Biochemist: Two sequences frame this discussion, the target first and then the starting binder, a 71-residue minibinder.
Target, DUF2018 family protein (possibly one domain of it): MDIFDEMFAKTPKEKFIETIKHANLGALENVLEKLLADHIAMIELLEKNNLNENDVANFQMENSLLIDERKNDFYIGLSAQILGHEG
Starting binder: SRRAELVAELAELVEEQGDPFADRLLERLGASGRSPELRRGAVLWLFHEAQEMPPEELRRFLEEERRRARR

Predicted starting complex, target first:
């Protein structure tokens, strides 16, 4: 019982911050470059559909609970990418 | 070597149970998605934690998860 509580006492965000603190800088660079590329691609696709950064900002304001929930998924994924590149 | 043996047992458990085990980890982490990438991430997170926890605590985790699997 105590072990489960301790293992899951850290949020995905907290684990991500710890992972960054000890990460290989090359691994961090690779993850950040991928994030930048994905972000740019998403912007280009939005513009092809006549959406822009204002539409994104409005969505965020109107859907903050959804955004907050999805952050856990991203923190888990980013941490895994960093940990998988260490070697 | 006590920790190394327990980590090897953890690896066996993860292989035996597959995606259902990873999905339980994701549920405990508060994840909403269930993709192969997220599953791999949860498992990597677990192994990273297993390298840091006291061996007796890792043993208790394994015992509980094996008991759960028998159900």
């Amino acid at each position: 019982m105590d072990i489960f509580d301790e293992m899951f006492a850290k949020t995905p965000k907290e684990k991500f911050i710890e992972t960054i603190k000890h990460a290989n800088l090359g691994a961090l660079e690779n993850v950040l470059e991928k994030l930048l590329a994905d972000h740019i691609a998403m912007i280009e696709l939005l513009e092809k559909n006549n959406l822009n950064e204002n539409d994104v900002a409005n969505f965020q304001m109107e859907n903050s609970l959804l955004i907050d929930e999805r952050k856990n998924d991203f923190y888990i994924g980013l941490s895994a990418q960093i940990l998988g590149h260490e070697g | 070597s006590r920790r190394a043996e327990l980590v090897a047992e953890l690896a066996e458990l993860v292989e035996e149970q597959g995606d259902p085990f990873a999905d339980r980890l994701l549920e405990r982490l508060g994840a909403s998605g269930r993709s192969p990438e997220l599953r791999r991430g949860a498992v990597l997170w677990l192994f990273h934690e297993a390298q840091e926890m006291p061996p007796e605590e890792l043993r208790r985790f394994l015992e509980e998860e094996r008991r759960r699997a028998r159900r």
What does the binding site look like?

Structural biologist: On the target, it is a mostly helical surface with a greasy center: Ile3, Phe4, Met7, Phe8, Ile76, Ala80 and Leu83. Charged residues surround it, with acidic Asp5, Glu6 and Asp73 in some places and basic Lys10 and Lys15 in others. The starting binder covers it with helices 2, 3 and 4, plus a loop at Gly30, Ser32 and Gly33 that hydrogen-bonds to target Asn72 and Asp73. All the structures are modelled, and every shift in binding is a prediction, not a measurement. Each step is compared with the incumbent, the best design so far, which at first is the starting binder.

Biochemist: Begin with helix 2 of the binder, where Leu25 rests against target Phe8. What does the mutation Leu25→Phe do?

Structural biologist: It leaves predicted affinity about level, so the starting binder stays the incumbent. Phe25 touches target Phe4 instead of Phe8, and binder Arg68 gains a salt bridge with target Asp2. One greasy contact replaces another, which may be why little changes.

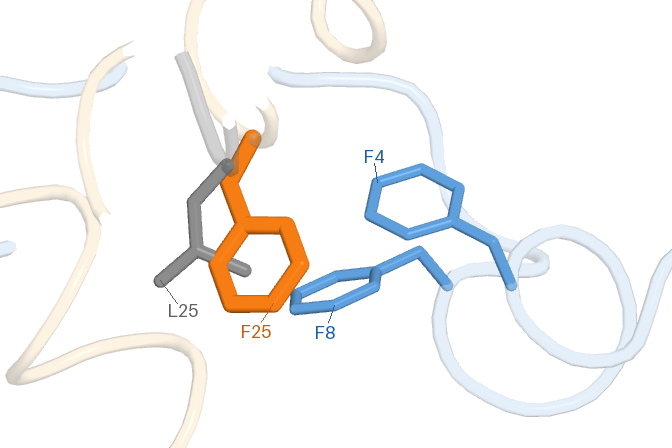
Close-up of Leu25→Phe beside target Phe4 and Phe8, with the old side chain in gray, the new one in orange and the target's residues in blue. Dashes in these pictures mark polar contacts in a single prediction; the discussion ignores those that don't recur across predictions.

Biochemist: On helix 3, binder His48 sits against target Leu83. How does His48→Tyr fare?

Structural biologist: It is predicted to bind about as tightly as the incumbent, which is kept. Tyr48 gives up Leu83 and lies against target Lys15. Both side chains are aromatic with some polar character, so either may be acceptable at this mixed edge of the site.

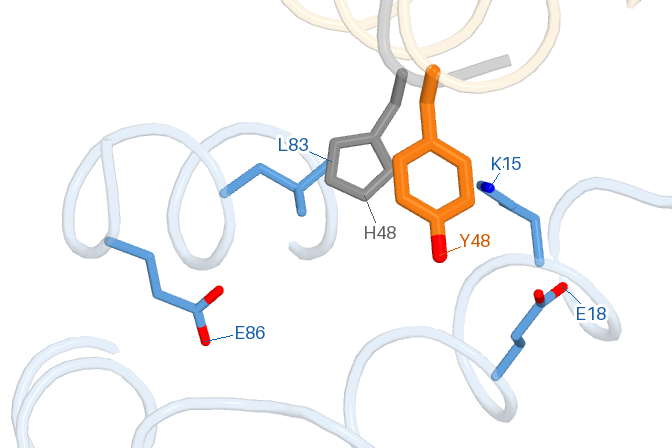
Close-up of His48→Tyr with target Lys15, Glu18, Leu83 and Glu86.

Biochemist: Also on helix 3, Gly41 has no side chain and only grazes target Ile76 and Ala80. What if it becomes an acid, Gly41→Asp?

Structural biologist: Predicted affinity is essentially unchanged, and the incumbent stays. Asp41 does make firmer contact, with target Gly77 and Ala80. Elsewhere, binder Phe61 picks up target Phe8, Arg28 loses Phe4, and Glu57 is no longer close to the like-charged Glu6. A plausible reading is that a charged group gains little from such apolar neighbors.

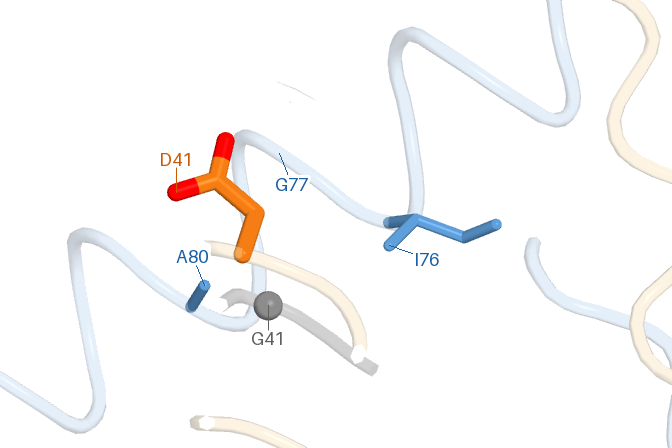
Close-up of Gly41→Asp with target Ile76, Gly77 and Ala80.

Biochemist: And the smallest apolar side chain at the same place, Gly41→Ala?

Structural biologist: This one is a better predicted binder, and it becomes the incumbent. Ala41 now packs against target Ile76, where glycine made only marginal contact. The likely reason is that a methyl group adds apolar surface without adding charge or much bulk.

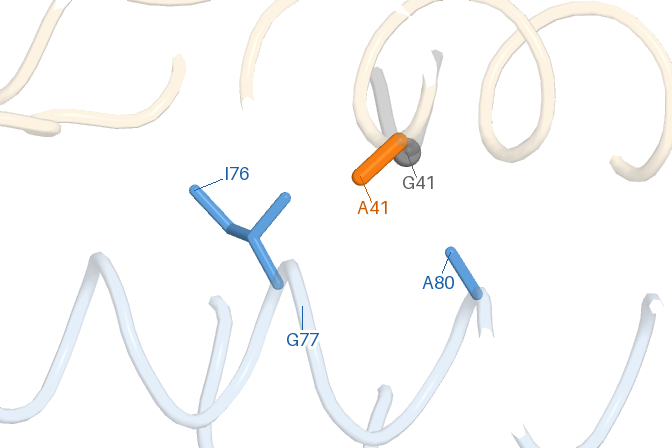
Close-up of Gly41→Ala with target Ile76, Gly77 and Ala80.

Biochemist: Now helix 4, where binder Arg60 lies along target Ile3. Arg60→Gln removes the positive charge. Does that matter?

Structural biologist: Not noticeably: predicted affinity stays where it was, and the mutation is not carried forward. Gln60 keeps the contact with Ile3. Since Ile3 is uncharged, the arginine's charge probably contributes little there.

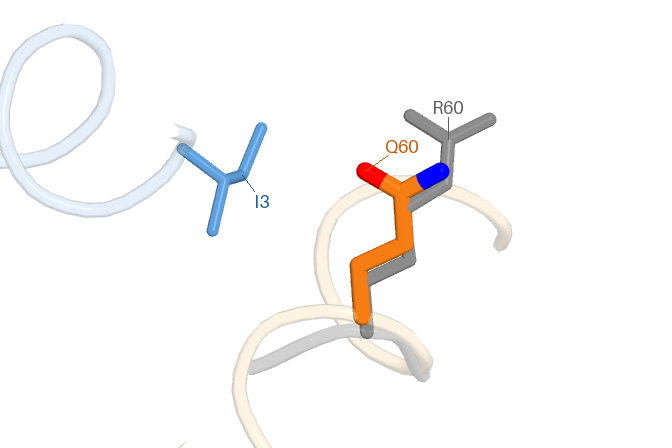
Close-up of Arg60→Gln with target Ile3.

Biochemist: The next step makes two mutations together. Leu46→Ala trims a helix 3 residue that only skims target Met7, and Glu57→Leu replaces a helix 4 acid lying near target Glu6, which is also acidic. What happens?

Structural biologist: The pair is predicted to improve binding by a large margin, and both mutations enter the incumbent. Ala46 now touches target Phe8, while Leu57 packs against Ile3 and Glu6. Around them, binder Leu29 reaches Phe4, Phe61 reaches Phe8, and Glu64 reaches Ile3. Replacing a repelling charge with an apolar side chain is a reasonable explanation for part of the gain, but the two mutations were never separated, so neither can claim it.

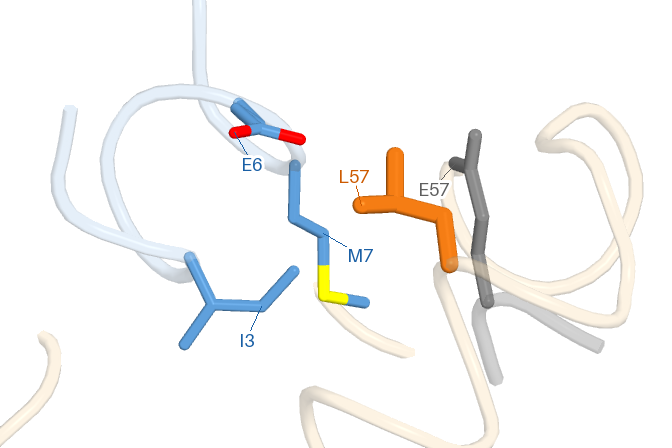
Close-up of Glu57→Leu with target Ile3, Glu6 and Met7.

Biochemist: Binder Trp45, on helix 3, touches target Phe8, Pro12, Lys15 and Ile76. Would a smaller aromatic do, as in Trp45→Tyr?

Structural biologist: It is a poorer predicted binder, so Trp45 stays. Tyr45 keeps Phe8 and Lys15 but loses Pro12 and Ile76. The smaller ring probably covers less of this apolar patch.

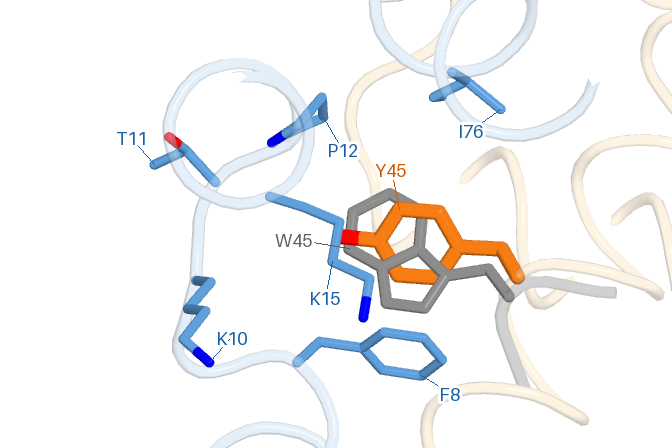
Close-up of Trp45→Tyr with target Phe8, Lys10, Thr11, Pro12, Lys15 and Ile76.

Biochemist: Back on helix 2, binder Leu29 packs against target Phe4, Phe8 and Ile76. What does Leu29→Met do, exchanging one apolar side chain for another?

Structural biologist: Binding is predicted to weaken, and the incumbent is unchanged. Met29 keeps Phe8 and Ile76 but not Phe4. Binder Ala46, Glu49 and Phe61 all lose their contact with Phe8, though Glu65 gains one with Phe4. Apolar character alone seems insufficient here; the longer, unbranched methionine may simply fit less well among these neighbors.

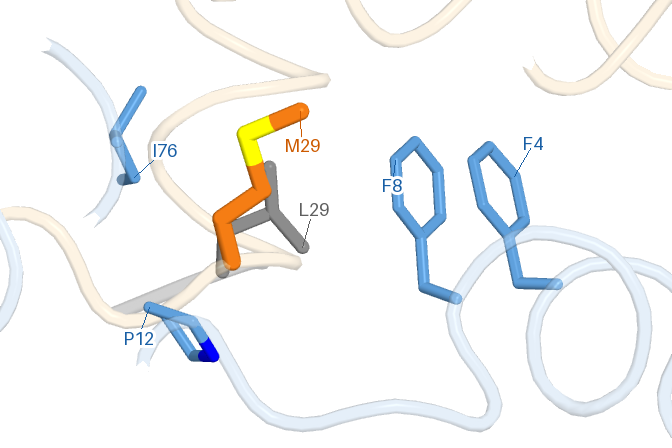
Close-up of Leu29→Met with target Phe4, Phe8, Pro12 and Ile76.

Biochemist: On helix 4, binder Phe61 sits against target Met7 and Phe8. Phe61→Trp offers a larger aromatic. How does it do?

Structural biologist: Predicted affinity falls sharply, so Phe61 is retained. Trp61 holds Met7 and gains Phe4 but gives up Phe8. Nearby, Leu29 loses Phe4, Ala46 loses Phe8, and Glu64 loses Ile3. The extra bulk probably disturbs a closely packed region.

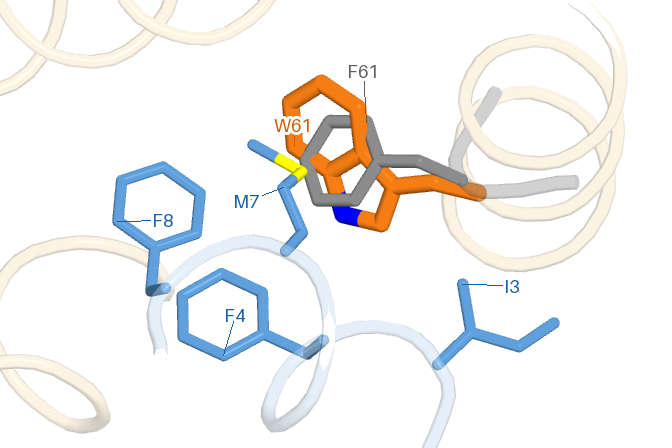
Close-up of Phe61→Trp with target Ile3, Phe4, Met7 and Phe8.

Biochemist: Return to binder Leu25, which in the current incumbent touches both target Phe4 and Phe8. What if it shrinks, as Leu25→Val?

Structural biologist: The valine version is predicted to bind more tightly and becomes the incumbent. Val25 keeps both phenylalanines. Binder Arg28 changes most: it leaves its salt bridge with target Asp2, packs against Asp5 and Phe8, and its side chain hydrogen-bonds to the backbone of Phe8. Leu29 loses Phe4 and Phe8 in exchange. The smaller side chain may leave room for Arg28 to settle there.

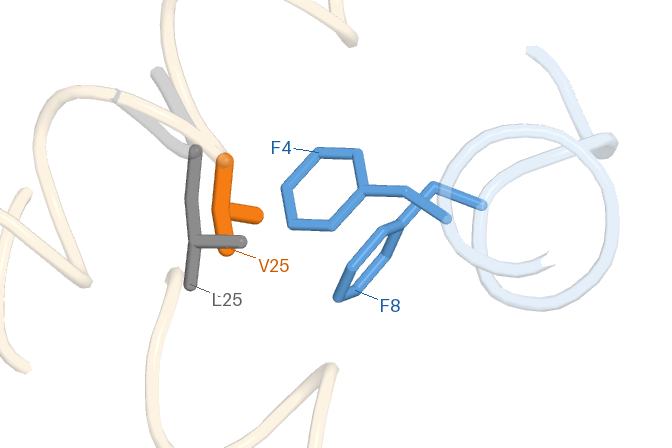
Close-up of Leu25→Val with target Phe4 and Phe8.

Biochemist: Another paired step, both on helix 3. Leu38→His alters a residue packed against target Asp73 and Ile76. Glu49→Tyr alters one that touches Met7 and forms salt bridges with target Lys10 and Lys15. What is the result?

Structural biologist: Together they are predicted to impair binding severely, and neither is kept. The model doesn't settle on a reliable placement for this version, so there are no new contacts to interpret. Losing a negative charge that faces two lysines could well hurt, as could a more polar side chain near Ile76, but the step can't divide the blame.

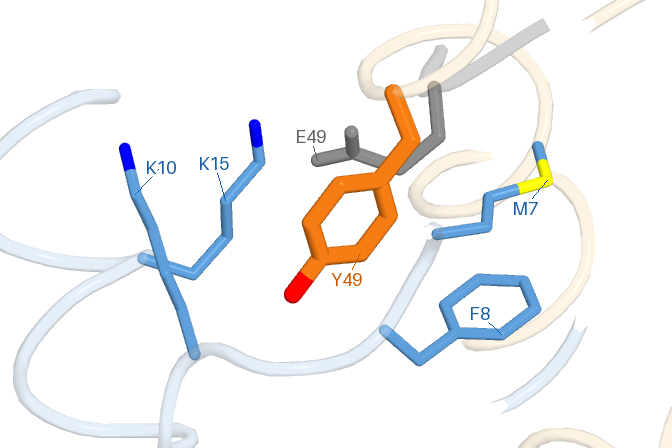
Close-up of Glu49→Tyr with target Met7, Phe8, Lys10 and Lys15.

Biochemist: Binder Phe61 now touches target Ile3, Phe4 and Met7. Is the aromatic ring needed, or will Phe61→Leu serve?

Structural biologist: Leucine gives about the same predicted affinity, and the incumbent stands. Leu61 retains only Ile3. Binder Phe21 gains Phe4 and Leu29 gains Phe8, while Arg28 loses Asp5 and Glu49 loses its salt bridge with Lys10. The new apolar contacts may offset the losses, so an aromatic ring doesn't look essential here.

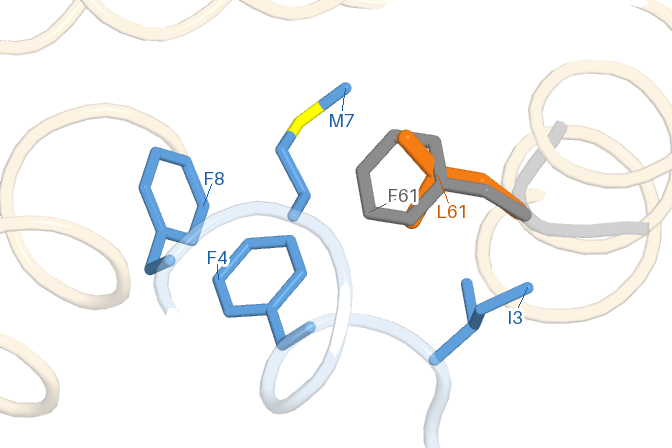
Close-up of Phe61→Leu with target Ile3, Phe4, Met7 and Phe8.

Biochemist: Next, two mutations away from the target: Leu13→Val on helix 1 and Leu62→Val on helix 4. Neither leucine has a steady target contact. Does the pair register?

Structural biologist: Predicted affinity barely moves, and the incumbent remains. The valines don't touch the target either; the only change listed at the interface is that binder Arg28 loses Asp5. Both changes are small and apolar for apolar, consistent with a quiet result.

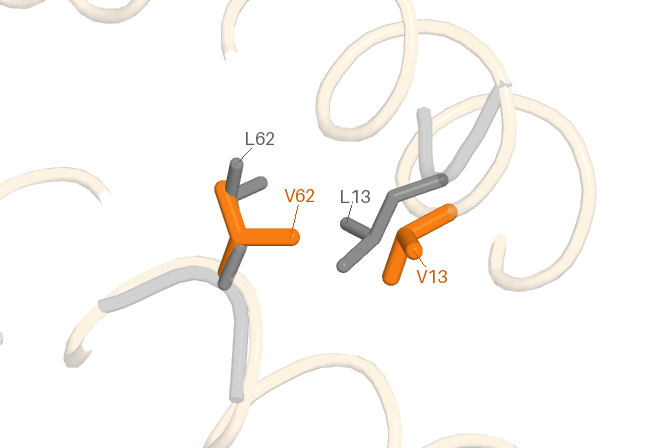
Close-up of Leu13→Val and Leu62→Val, with no target residue near enough to be drawn.

Biochemist: Trp45→Tyr comes up again, now beside Val25. Trp45 currently touches target Phe8, Lys10, Pro12, Lys15 and Ile76. Does the new background alter the answer?

Structural biologist: No, tyrosine is again predicted to bind more weakly, and Trp45 stays. Tyr45 holds Phe8, Lys15 and Ile76 but loses Lys10 and Pro12. Val25 loses Phe4, and Glu49 loses its salt bridge with Lys10. Leu29 gains Phe8, Pro12 and a backbone hydrogen bond to Asn72, evidently without making up the difference. Pro12 is lost from residue 45 in both backgrounds, which again suggests that tryptophan's larger surface matters.

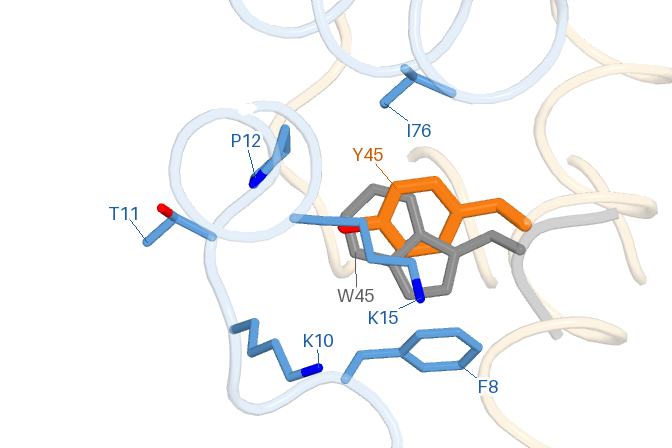
Close-up of Trp45→Tyr in the later background, with target Phe8, Lys10, Thr11, Pro12, Lys15 and Ile76.

Biochemist: In the binder's loop, the backbone of Gly33 hydrogen-bonds to target Asp73. Gly33→Ser adds a hydroxyl. Is that useful?

Structural biologist: Predicted affinity is about the same, so glycine stays. Ser33 keeps the backbone bond and adds a side-chain hydrogen bond to Asp73. Binder Arg24 also gains Phe4, and Leu26 gains Ile76. Ser32 already hydrogen-bonds to Asp73, so another polar contact there may be largely redundant.

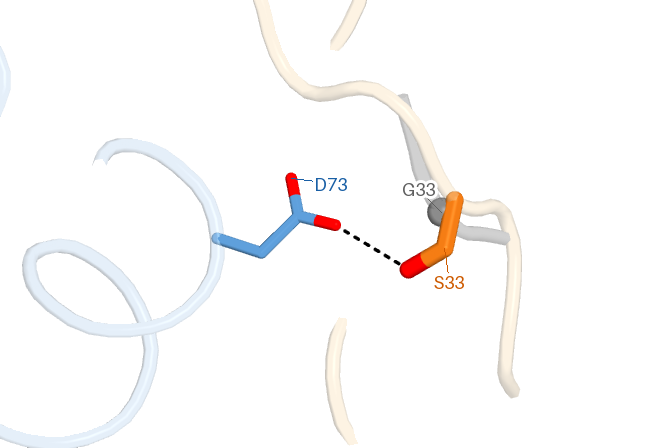
Close-up of Gly33→Ser with target Asp73.

Biochemist: One more pair, on helix 4: Leu58→Ala, at a residue that only brushes target Met7, and Phe61→Met, at the residue touching Ile3, Phe4 and Met7. What do they do?

Structural biologist: The double mutant is a far poorer predicted binder, and the incumbent is kept. Ala58 has no steady target contact, and Met61 loses Phe4. Phe21 gains Phe4 and Leu29 gains Phe8, while Trp45 and Glu49 both lose Lys10. Much of this also appears with Phe61→Leu, which costs nothing noticeable, so the contacts don't fully explain the drop. Lost apolar volume at Leu58 may contribute, but the pair can't show it.

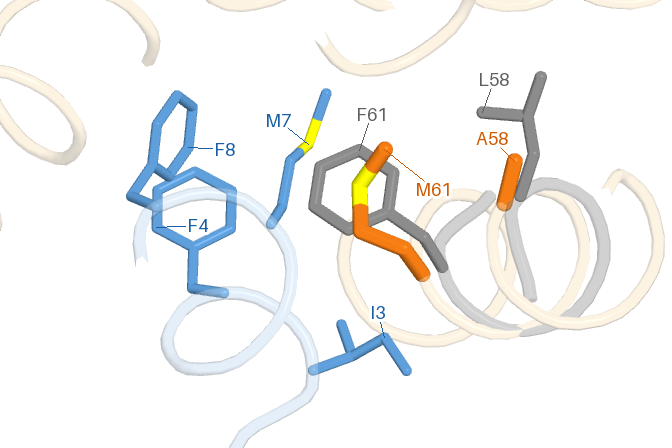
Close-up of Phe61→Met and Leu58→Ala with target Ile3, Phe4, Met7 and Phe8.

Biochemist: Which design stands at the end?

Structural biologist: The one carrying Gly41→Ala, Leu46→Ala, Glu57→Leu and Leu25→Val. It is predicted to bind far more tightly than the starting binder, and its modelled interface is confident.
Final binder: SRRAELVAELAELVEEQGDPFADRVLERLGASGRSPELRRAAVLWAFHEAQEMPPELLRRFLEEERRRARR

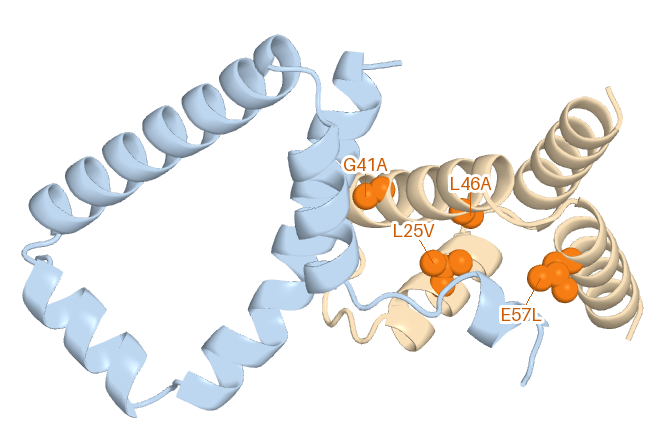
The whole final complex, with the target in pale blue, the binder in pale orange and the side chains that differ from the start shown as orange spheres.

Biochemist: So what does this target want from a binder?

Structural biologist: The predictions favor apolar side chains of the right size over its greasy center. At 45, tryptophan is preferred to tyrosine in both backgrounds. At 29, leucine is preferred to methionine. At 25, valine does best, while phenylalanine, tried earlier, merely matches leucine. At 41, alanine helps where aspartate doesn't. Position 61 accepts phenylalanine or leucine, but tryptophan is predicted to be costly; methionine remains unresolved because it was tried only alongside Leu58→Ala.

Charge should complement the target. Binder Arg28 suits Asp5, and Glu49 suits Lys10 and Lys15, though Glu49 was tested only together with Leu38. An acid at 57, near Glu6, looks worth avoiding, with the caution that Glu57→Leu arrived with Leu46→Ala. The loop at 30, 32 and 33 supplies hydrogen bonds to Asn72 and Asp73, and an extra one from Ser33 brings no predicted gain. Positions 48 and 60 look tolerant of the single changes tried. Whether any of these designs really binds is still unknown.